Client: My target is a trafficking protein particle complex subunit from Mesangiospermae.

Target sequence: MASTACFIIVSRNDIPIYEAEVGSAVKEEAAHQHQFILHAALDIVQDLAWTTSAMFLKAVDRFNDLVVSVYVTAGHTRLMLLHDSRNEDGIKSFFQEVHELYIKILLNPLYLPGSRITSSHFDTKVRALARKYL

Starting minibinder: SSDDFDDDDDDDDDDDDDNPLYDFLKTLFNMFAKKNGSDPWFSLKPTPEELEDLEKKFDDALKKHPGLSPSQREFVKEIFRRIIRRLRRRL

Computed backbone of the complex, before any changes:
Amino acid sequence: MASTACFIIVSRNDIPIYEAEVGSAVKEEAAHQHQFILHAALDIVQDLAWTTSAMFLKAVDRFNDLVVSVYVTAGHTRLMLLHDSRNEDGIKSFFQEVHELYIKILLNPLYLPGSRITSSHFDTKVRALARKYL
Amino acid sequence: SSDDFDDDDDDDDDDDDDNPLYDFLKTLFNMFAKKNGSDPWFSLKPTPEELEDLEKKFDDALKKHPGLSPSQREFVKEIFRRIIRRLRRRL
Repeated sequence: MASTACFIIVSRNDIPIYEAEVGSAVKEEAAHQHQFILHAALDIVQDLAWTTSAMFLKAVDRFNDLVVSVYVTAGHTRLMLLHDSRNEDGIKSFFQEVHELYIKILLNPLYLPGSRITSSHFDTKVRALARKYL
Repeated sequence: SSDDFDDDDDDDDDDDDDNPLYDFLKTLFNMFAKKNGSDPWFSLKPTPEELEDLEKKFDDALKKHPGLSPSQREFVKEIFRRIIRRLRRRL
């Protein structure tokens, strides 16, 4: 299991709609650094989107021993993970299954796309998927 | 780091947070989260005037944090520049 895993979902307008620290060794003082690194990586994600049709971008940015991995949906929502995991297949499976959870949120007619995800059920499932795959 | 410790004193009950980089990033986070301290600062939709104010506050805060190394200063400047560029695209 990765020591560091900070997961965010960012709308097409660059607004964060979900955040979770899901690593095994969470340090509260590092959380602000994680958010800055993840949001700064959005420039690189935008540049890469012009050069590839791939949804999964396994290493868009690095900071010391941490890697930023991104999964871009058809609607330009970015699922982003800052991590030290060595299991690329696990990271990809994590993104794919979180994407399926996110699609279920979108199918709820009471959910306004681009708004924050406040479902405790979603949060619990994301954290369980992180334990399973990261 | 200038935060090396070679003396014990009586204010050590939670003073192991003398990492200047994390302290500065915490200060910066609070600048963006002024309306709601628990929300991520990237949730803001600033006006152009608010962006100019944030840039000024960043410059002032960076001057007030003497413990940052030159490489740490360049790191936070680059991060800030990229974030402001993204926020401007929301306008």

Consultant: Every structure and binding outcome here is a prediction from modelling the interface, not a measurement.

Client: The first trial changes the binder by Leu28→Lys/Ile83→Glu. What happens?

Consultant: It underperforms the starting design in silico, with no reliable placement on the target. Leu28, in binder helix 1, lay against target Phe36, and Ile83, in helix 3, against target His39 and Ala40. Charges probably suit this largely nonpolar patch poorly, though either change could be responsible.

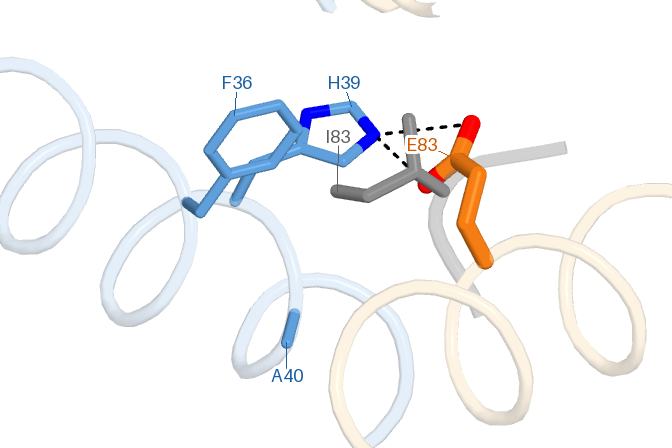
Binder Ile83→Glu near target Phe36, His39 and Ala40, with the old side chain gray, the new one orange and target residues blue. In every panel, a dashed line is a polar contact in that particular model; the text counts only contacts that most of the models share.

Client: What about Arg82→Pro?

Consultant: This also underperforms, and its position is uncertain. From helix 3, Arg82 touched target Ala40 and Ile44 and formed a salt bridge with Asp61. Proline cannot make that bridge and may distort the helix.

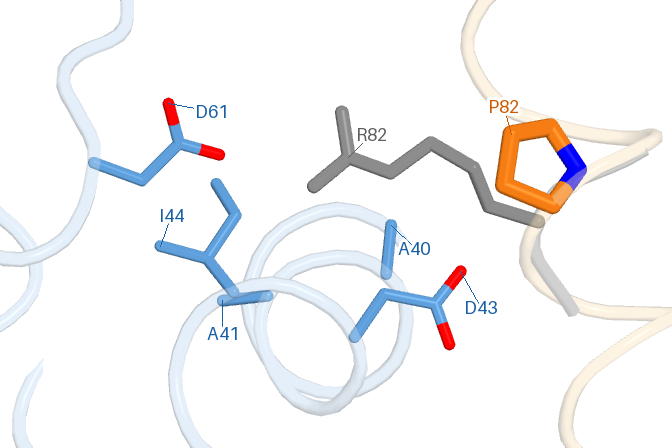
Binder Arg82→Pro near target Ala40, Ile44 and Asp61.

Client: And Arg85→His/Arg86→Glu?

Consultant: The pair underperforms, without a dependable binding arrangement. Both helix 3 arginines paired with target Asp43, and Arg86 also reached Asp14 and Gln46. Histidine is mostly neutral and glutamate negative, so this acidic surface plausibly loses its complement.

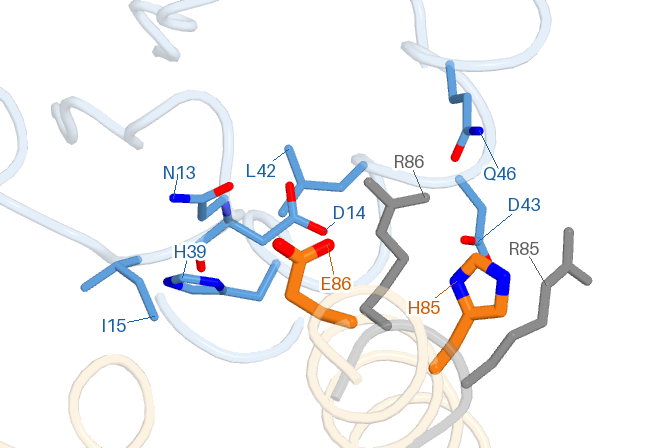
Binder Arg85→His/Arg86→Glu near target Asp14, Asp43 and Gln46.

Client: How does Ser2→Tyr/Phe29→His/Phe42→Pro fare?

Consultant: It outperforms the start in silico and becomes the best design so far. In helix 1, His29 keeps phenylalanine's contact with target His32 and adds Phe36. Loop residue Phe42 rested on target Pro16, Gln35 and His39, whereas proline only grazes Asp14, Ile15 and His39. Position 2 makes no lasting contact either way. Binder Arg89 and Arg90 gain salt bridges to target Asp47 and Asp14, which may help, but no single change can be credited.

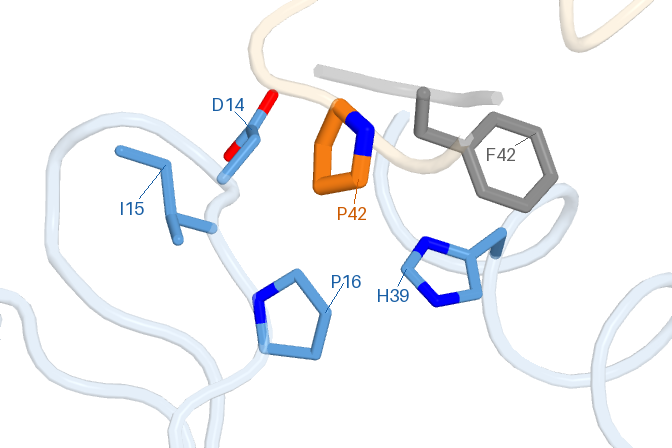
Binder Phe42→Pro near target Asp14, Ile15, Pro16 and His39.

Client: Building on that, what does Lys26→Ile/Arg82→Leu/Arg86→Glu do?

Consultant: It underperforms badly, and the model cannot place it with confidence. Lys26, in helix 1, touched target His32, while Arg82 and Arg86 bridged to target Asp61 and Asp14. Neither leucine nor glutamate can replace those bridges, a likely cost.

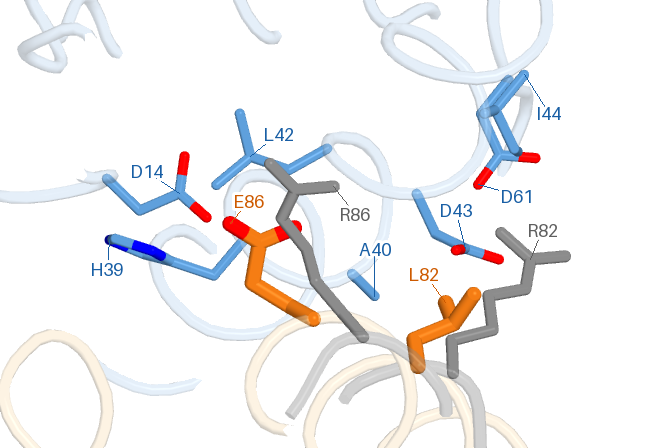
Binder Arg82→Leu/Arg86→Glu near target Asp14, Ala40 and Asp61.

Client: What about Leu25→Ile/Phe75→Leu?

Consultant: That underperforms by a wide margin, with no trustworthy placement. Leu25, in helix 1, met target Gln33 and Phe36; Phe75, in helix 3, met target Ile37 and Phe63. Both replacements are hydrophobic, so shape probably matters: isoleucine branches nearer the backbone, and leucine lacks the ring.

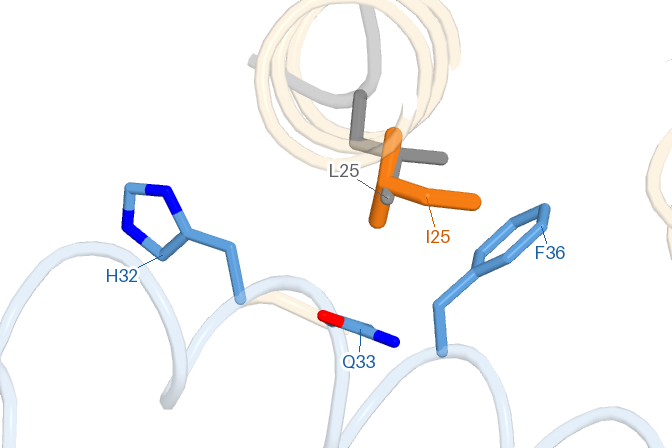
Binder Leu25→Ile near target His32, Gln33 and Phe36.

Client: And Leu25→Phe alone?

Consultant: It strongly outperforms the best design so far and takes its place. Phenylalanine retains target Gln33 and Phe36 and also reaches His32. Its broad ring seems to fill this partly aromatic surface better, even though binder Tyr22 loses target Gln33 and binder His29 loses Phe36.

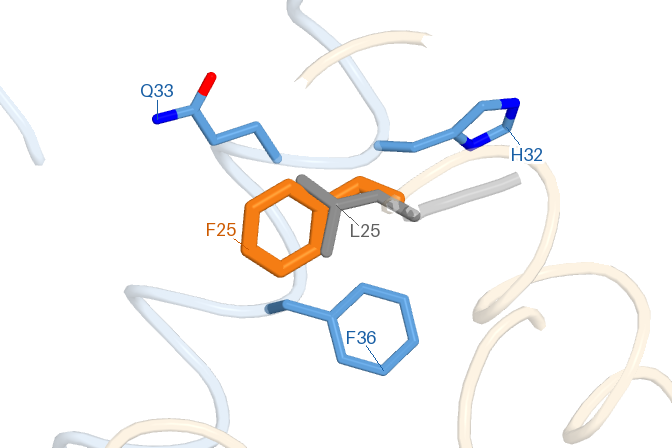
Binder Leu25→Phe near target His32, Gln33 and Phe36.

Client: What comes of Lys26→Gln/Arg89→Phe?

Consultant: The result is about level in silico, so neither is kept. Gln26 hydrogen-bonds to target His32, which lysine simply touched. In helix 3, Phe89 gives up arginine's salt bridge to target Asp43. Either that bridge is dispensable or the effects cancel.

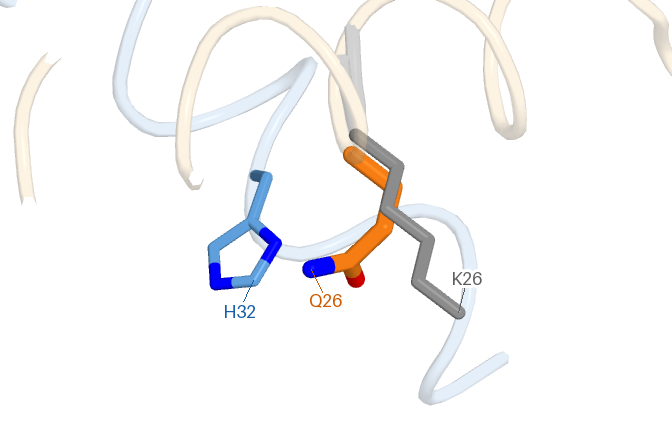
Binder Lys26→Gln beside target His32.

Client: And Glu52→Ala?

Consultant: It makes no real difference and is set aside. Neither side chain at this helix 2 position engages the target. Binder Trp41 gains hydrogen bonding to target Gln35, without evident benefit.

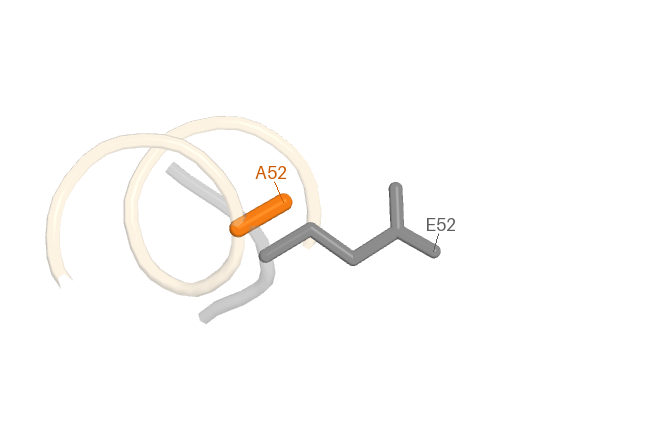
Binder Glu52→Ala, with no target residue close enough to draw.

Client: How about Asp17→Arg/His29→Leu/Arg82→Tyr?

Consultant: It underperforms heavily, leaving its position unresolved. Loop residue Asp17 sat near the like-charged target Glu29, so arginine might seem suitable. But the trial also replaces His29, which touched target His32, and removes Arg82's bridge to target Asp61. These effects cannot be separated here.

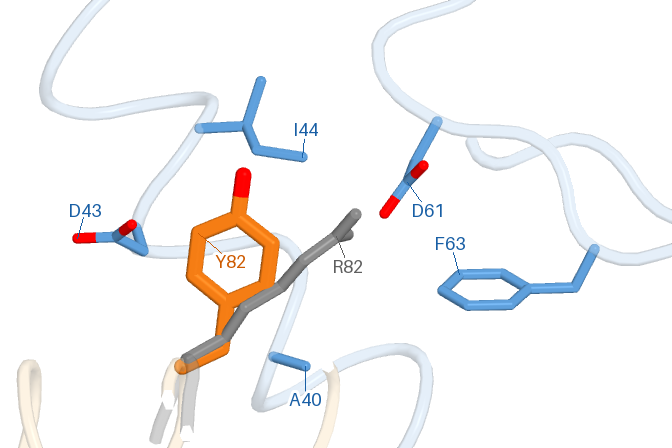
Binder Arg82→Tyr near target Ala40, Asp61 and Phe63.

Client: What does Tyr22→Val/Arg85→Gly/Arg89→Leu give?

Consultant: It roughly matches the best design so far, which stays. In helix 1, Val22 preserves tyrosine's contacts with target Glu29 and Ala30. Positions 85 and 89 lose their bridges to target Asp43, but binder Arg82 picks one up, perhaps compensating.

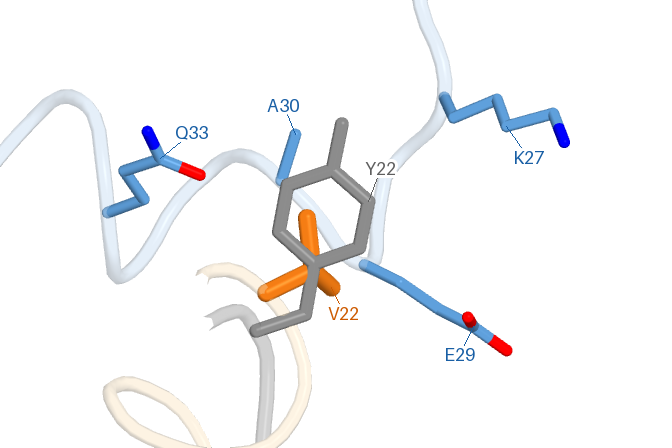
Binder Tyr22→Val near target Glu29, Ala30 and Gln33.

Client: And Leu21→His/Arg89→Ser/Arg90→Tyr?

Consultant: This one underperforms. Position 21, in helix 1, only brushes target Gln33 before and after. Ser89 drops the bridge to target Asp43, and Tyr90 trades a salt bridge with target Asp14 for a hydrogen bond and packing. Weaker charge pairing may contribute, although losing Arg89 was tolerated earlier.

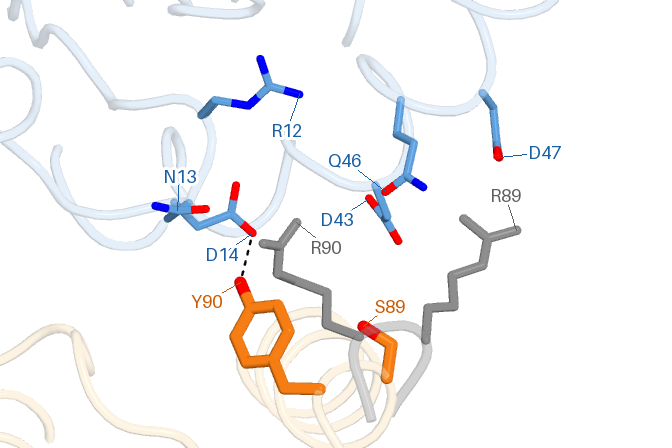
Binder Arg89→Ser/Arg90→Tyr near target Asp14, Asp43 and Gln46.

Client: What about Phe32→Ile?

Consultant: Performance is essentially unchanged, and Phe32 stays. Both side chains reach from helix 1 to target Phe36, suggesting that this contact does not need a ring.

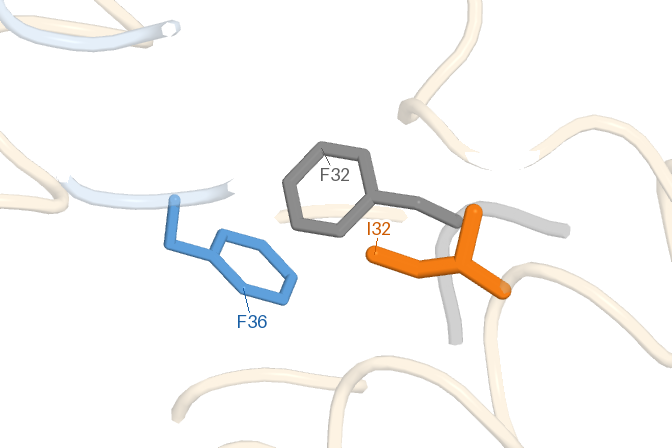
Binder Phe32→Ile beside target Phe36.

Client: How does Leu21→His/Pro40→Lys/Arg89→His do?

Consultant: It underperforms sharply. Loop residue Pro40 skimmed target Glu19; lysine lies against Glu19 and Arg116, bringing positive charges together. His89 loses the bridge to target Asp43, and His21 still just brushes target Gln33. Repulsion is plausible, but His21 appears in both this setback and the earlier one, so it may contribute.

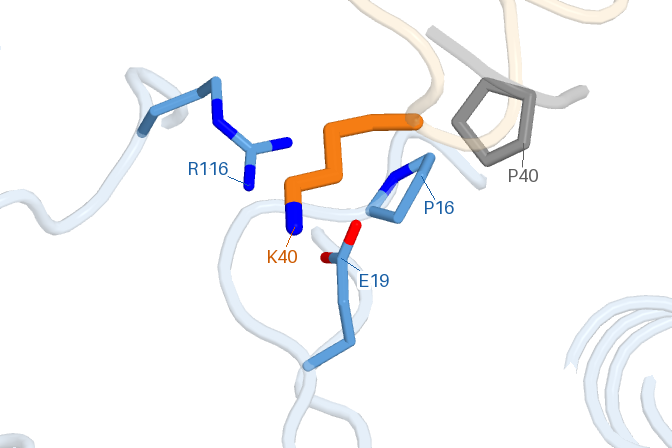
Binder Pro40→Lys near target Pro16, Glu19 and Arg116.

Client: And Arg82→Tyr by itself?

Consultant: Alone, it underperforms severely, with no convincing placement. Arginine touched target Ala40 and paired with Asp61, and a neutral ring cannot supply that charge. This change could suffice to explain the earlier loss alongside Asp17→Arg/His29→Leu.

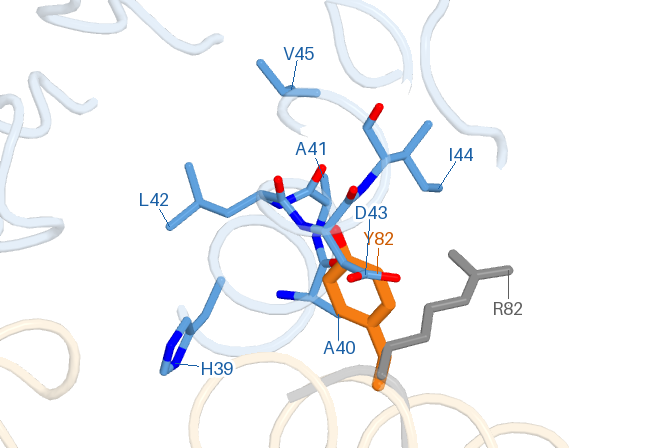
Binder Arg82→Tyr near target Ala40, Asp43 and Ile44.

Client: What happens with Asp4→Leu?

Consultant: It outperforms the best design so far and is carried forward. Neither residue at this loop position holds a target contact. Elsewhere, binder Tyr22 regains target Gln33 and binder Asp17 is no longer close to target Glu29, while binder Arg90 loses its bridge to target Asp14. Similar shifts accompanied level results, so the contacts do not explain the gain.

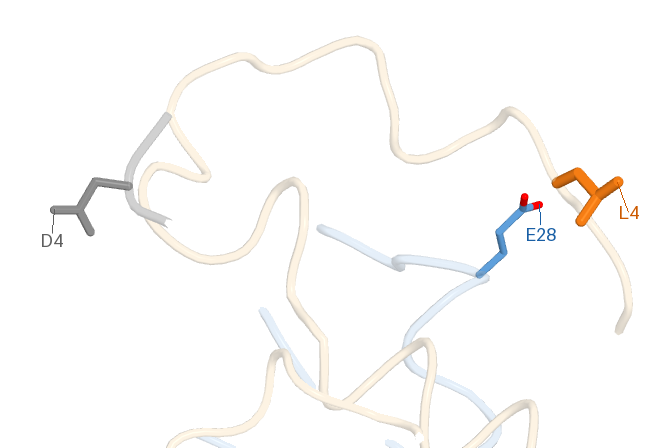
Binder Asp4→Leu with target Glu28.

Client: And Met31→Ile/Lys34→Asp?

Consultant: Together they outperform that design in silico, giving a new best design so far. These helix 1 positions make no stable target contact before or after. Binder Asp16 gains a salt bridge to target Lys27 and binder His29 a hydrogen bond to target His32, though binder Asp17 again approaches target Glu29. Any benefit seems indirect.

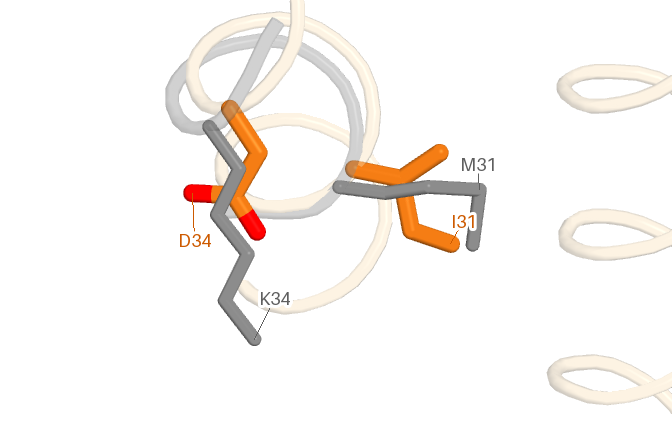
Binder Met31→Ile/Lys34→Asp, with no target residue close enough to draw.

Client: What about Pro40→Asp/Glu50→Asn/Val76→Ala?

Consultant: It comes out about even and is not kept. Pro40 rested on target Pro16; aspartate bridges to target Arg116 but sits near the like-charged Glu19, which may offset that. Positions 50 and 76, in helices 2 and 3, stay off the interface, while binder Ile83 loses target Phe36.

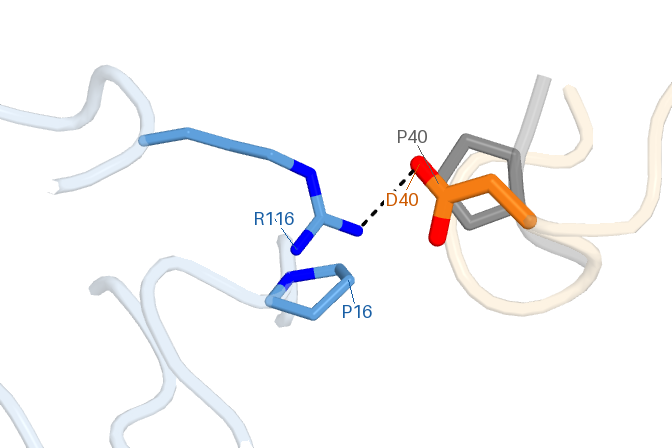
Binder Pro40→Asp near target Pro16 and Arg116.

Client: Which design is best overall?

Consultant: The one carrying Ser2→Tyr/Asp4→Leu/Leu25→Phe/Phe29→His/Met31→Ile/Lys34→Asp/Phe42→Pro. It far outperforms the start in silico, and its interface is confidently predicted.

Final sequence: SYDLFDDDDDDDDDDDDDNPLYDFFKTLHNIFADKNGSDPWPSLKPTPEELEDLEKKFDDALKKHPGLSPSQREFVKEIFRRIIRRLRRRL

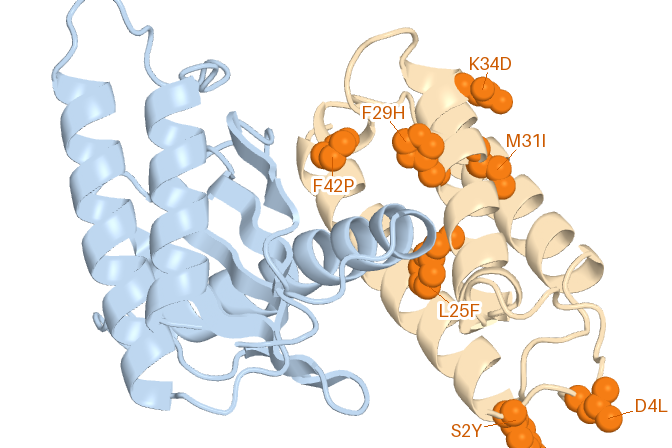
The final complex, with the target pale blue, the binder pale orange and side chains that differ from the start as orange spheres.

Client: So what does this target want from a binder?

Consultant: The predictions favor hydrophobic coverage of the target helix bearing His32, Phe36 and Ala40. An aromatic ring at binder position 25 is the clearest single gain. Binder Leu28, Phe32, Trp41, Ile79 and Ile83 surround target Phe36, while binder Phe75 covers target Ile37 and Phe63. Isoleucine also serves at binder position 32.

Beside that patch, they favor positive charge: binder Arg82 toward target Asp61, and binder Arg86 toward target Asp14 and Asp43. Every trial replacing either underperforms, though only Arg82 is changed alone. Binder Arg85 and Arg89 look more negotiable.

They argue against proline or tyrosine at binder position 82. On less certain evidence from combined changes, they also disfavor charges at 28 and 83, glutamate at 86, lysine at 40, histidine at 21, and isoleucine at 25 paired with leucine at 75.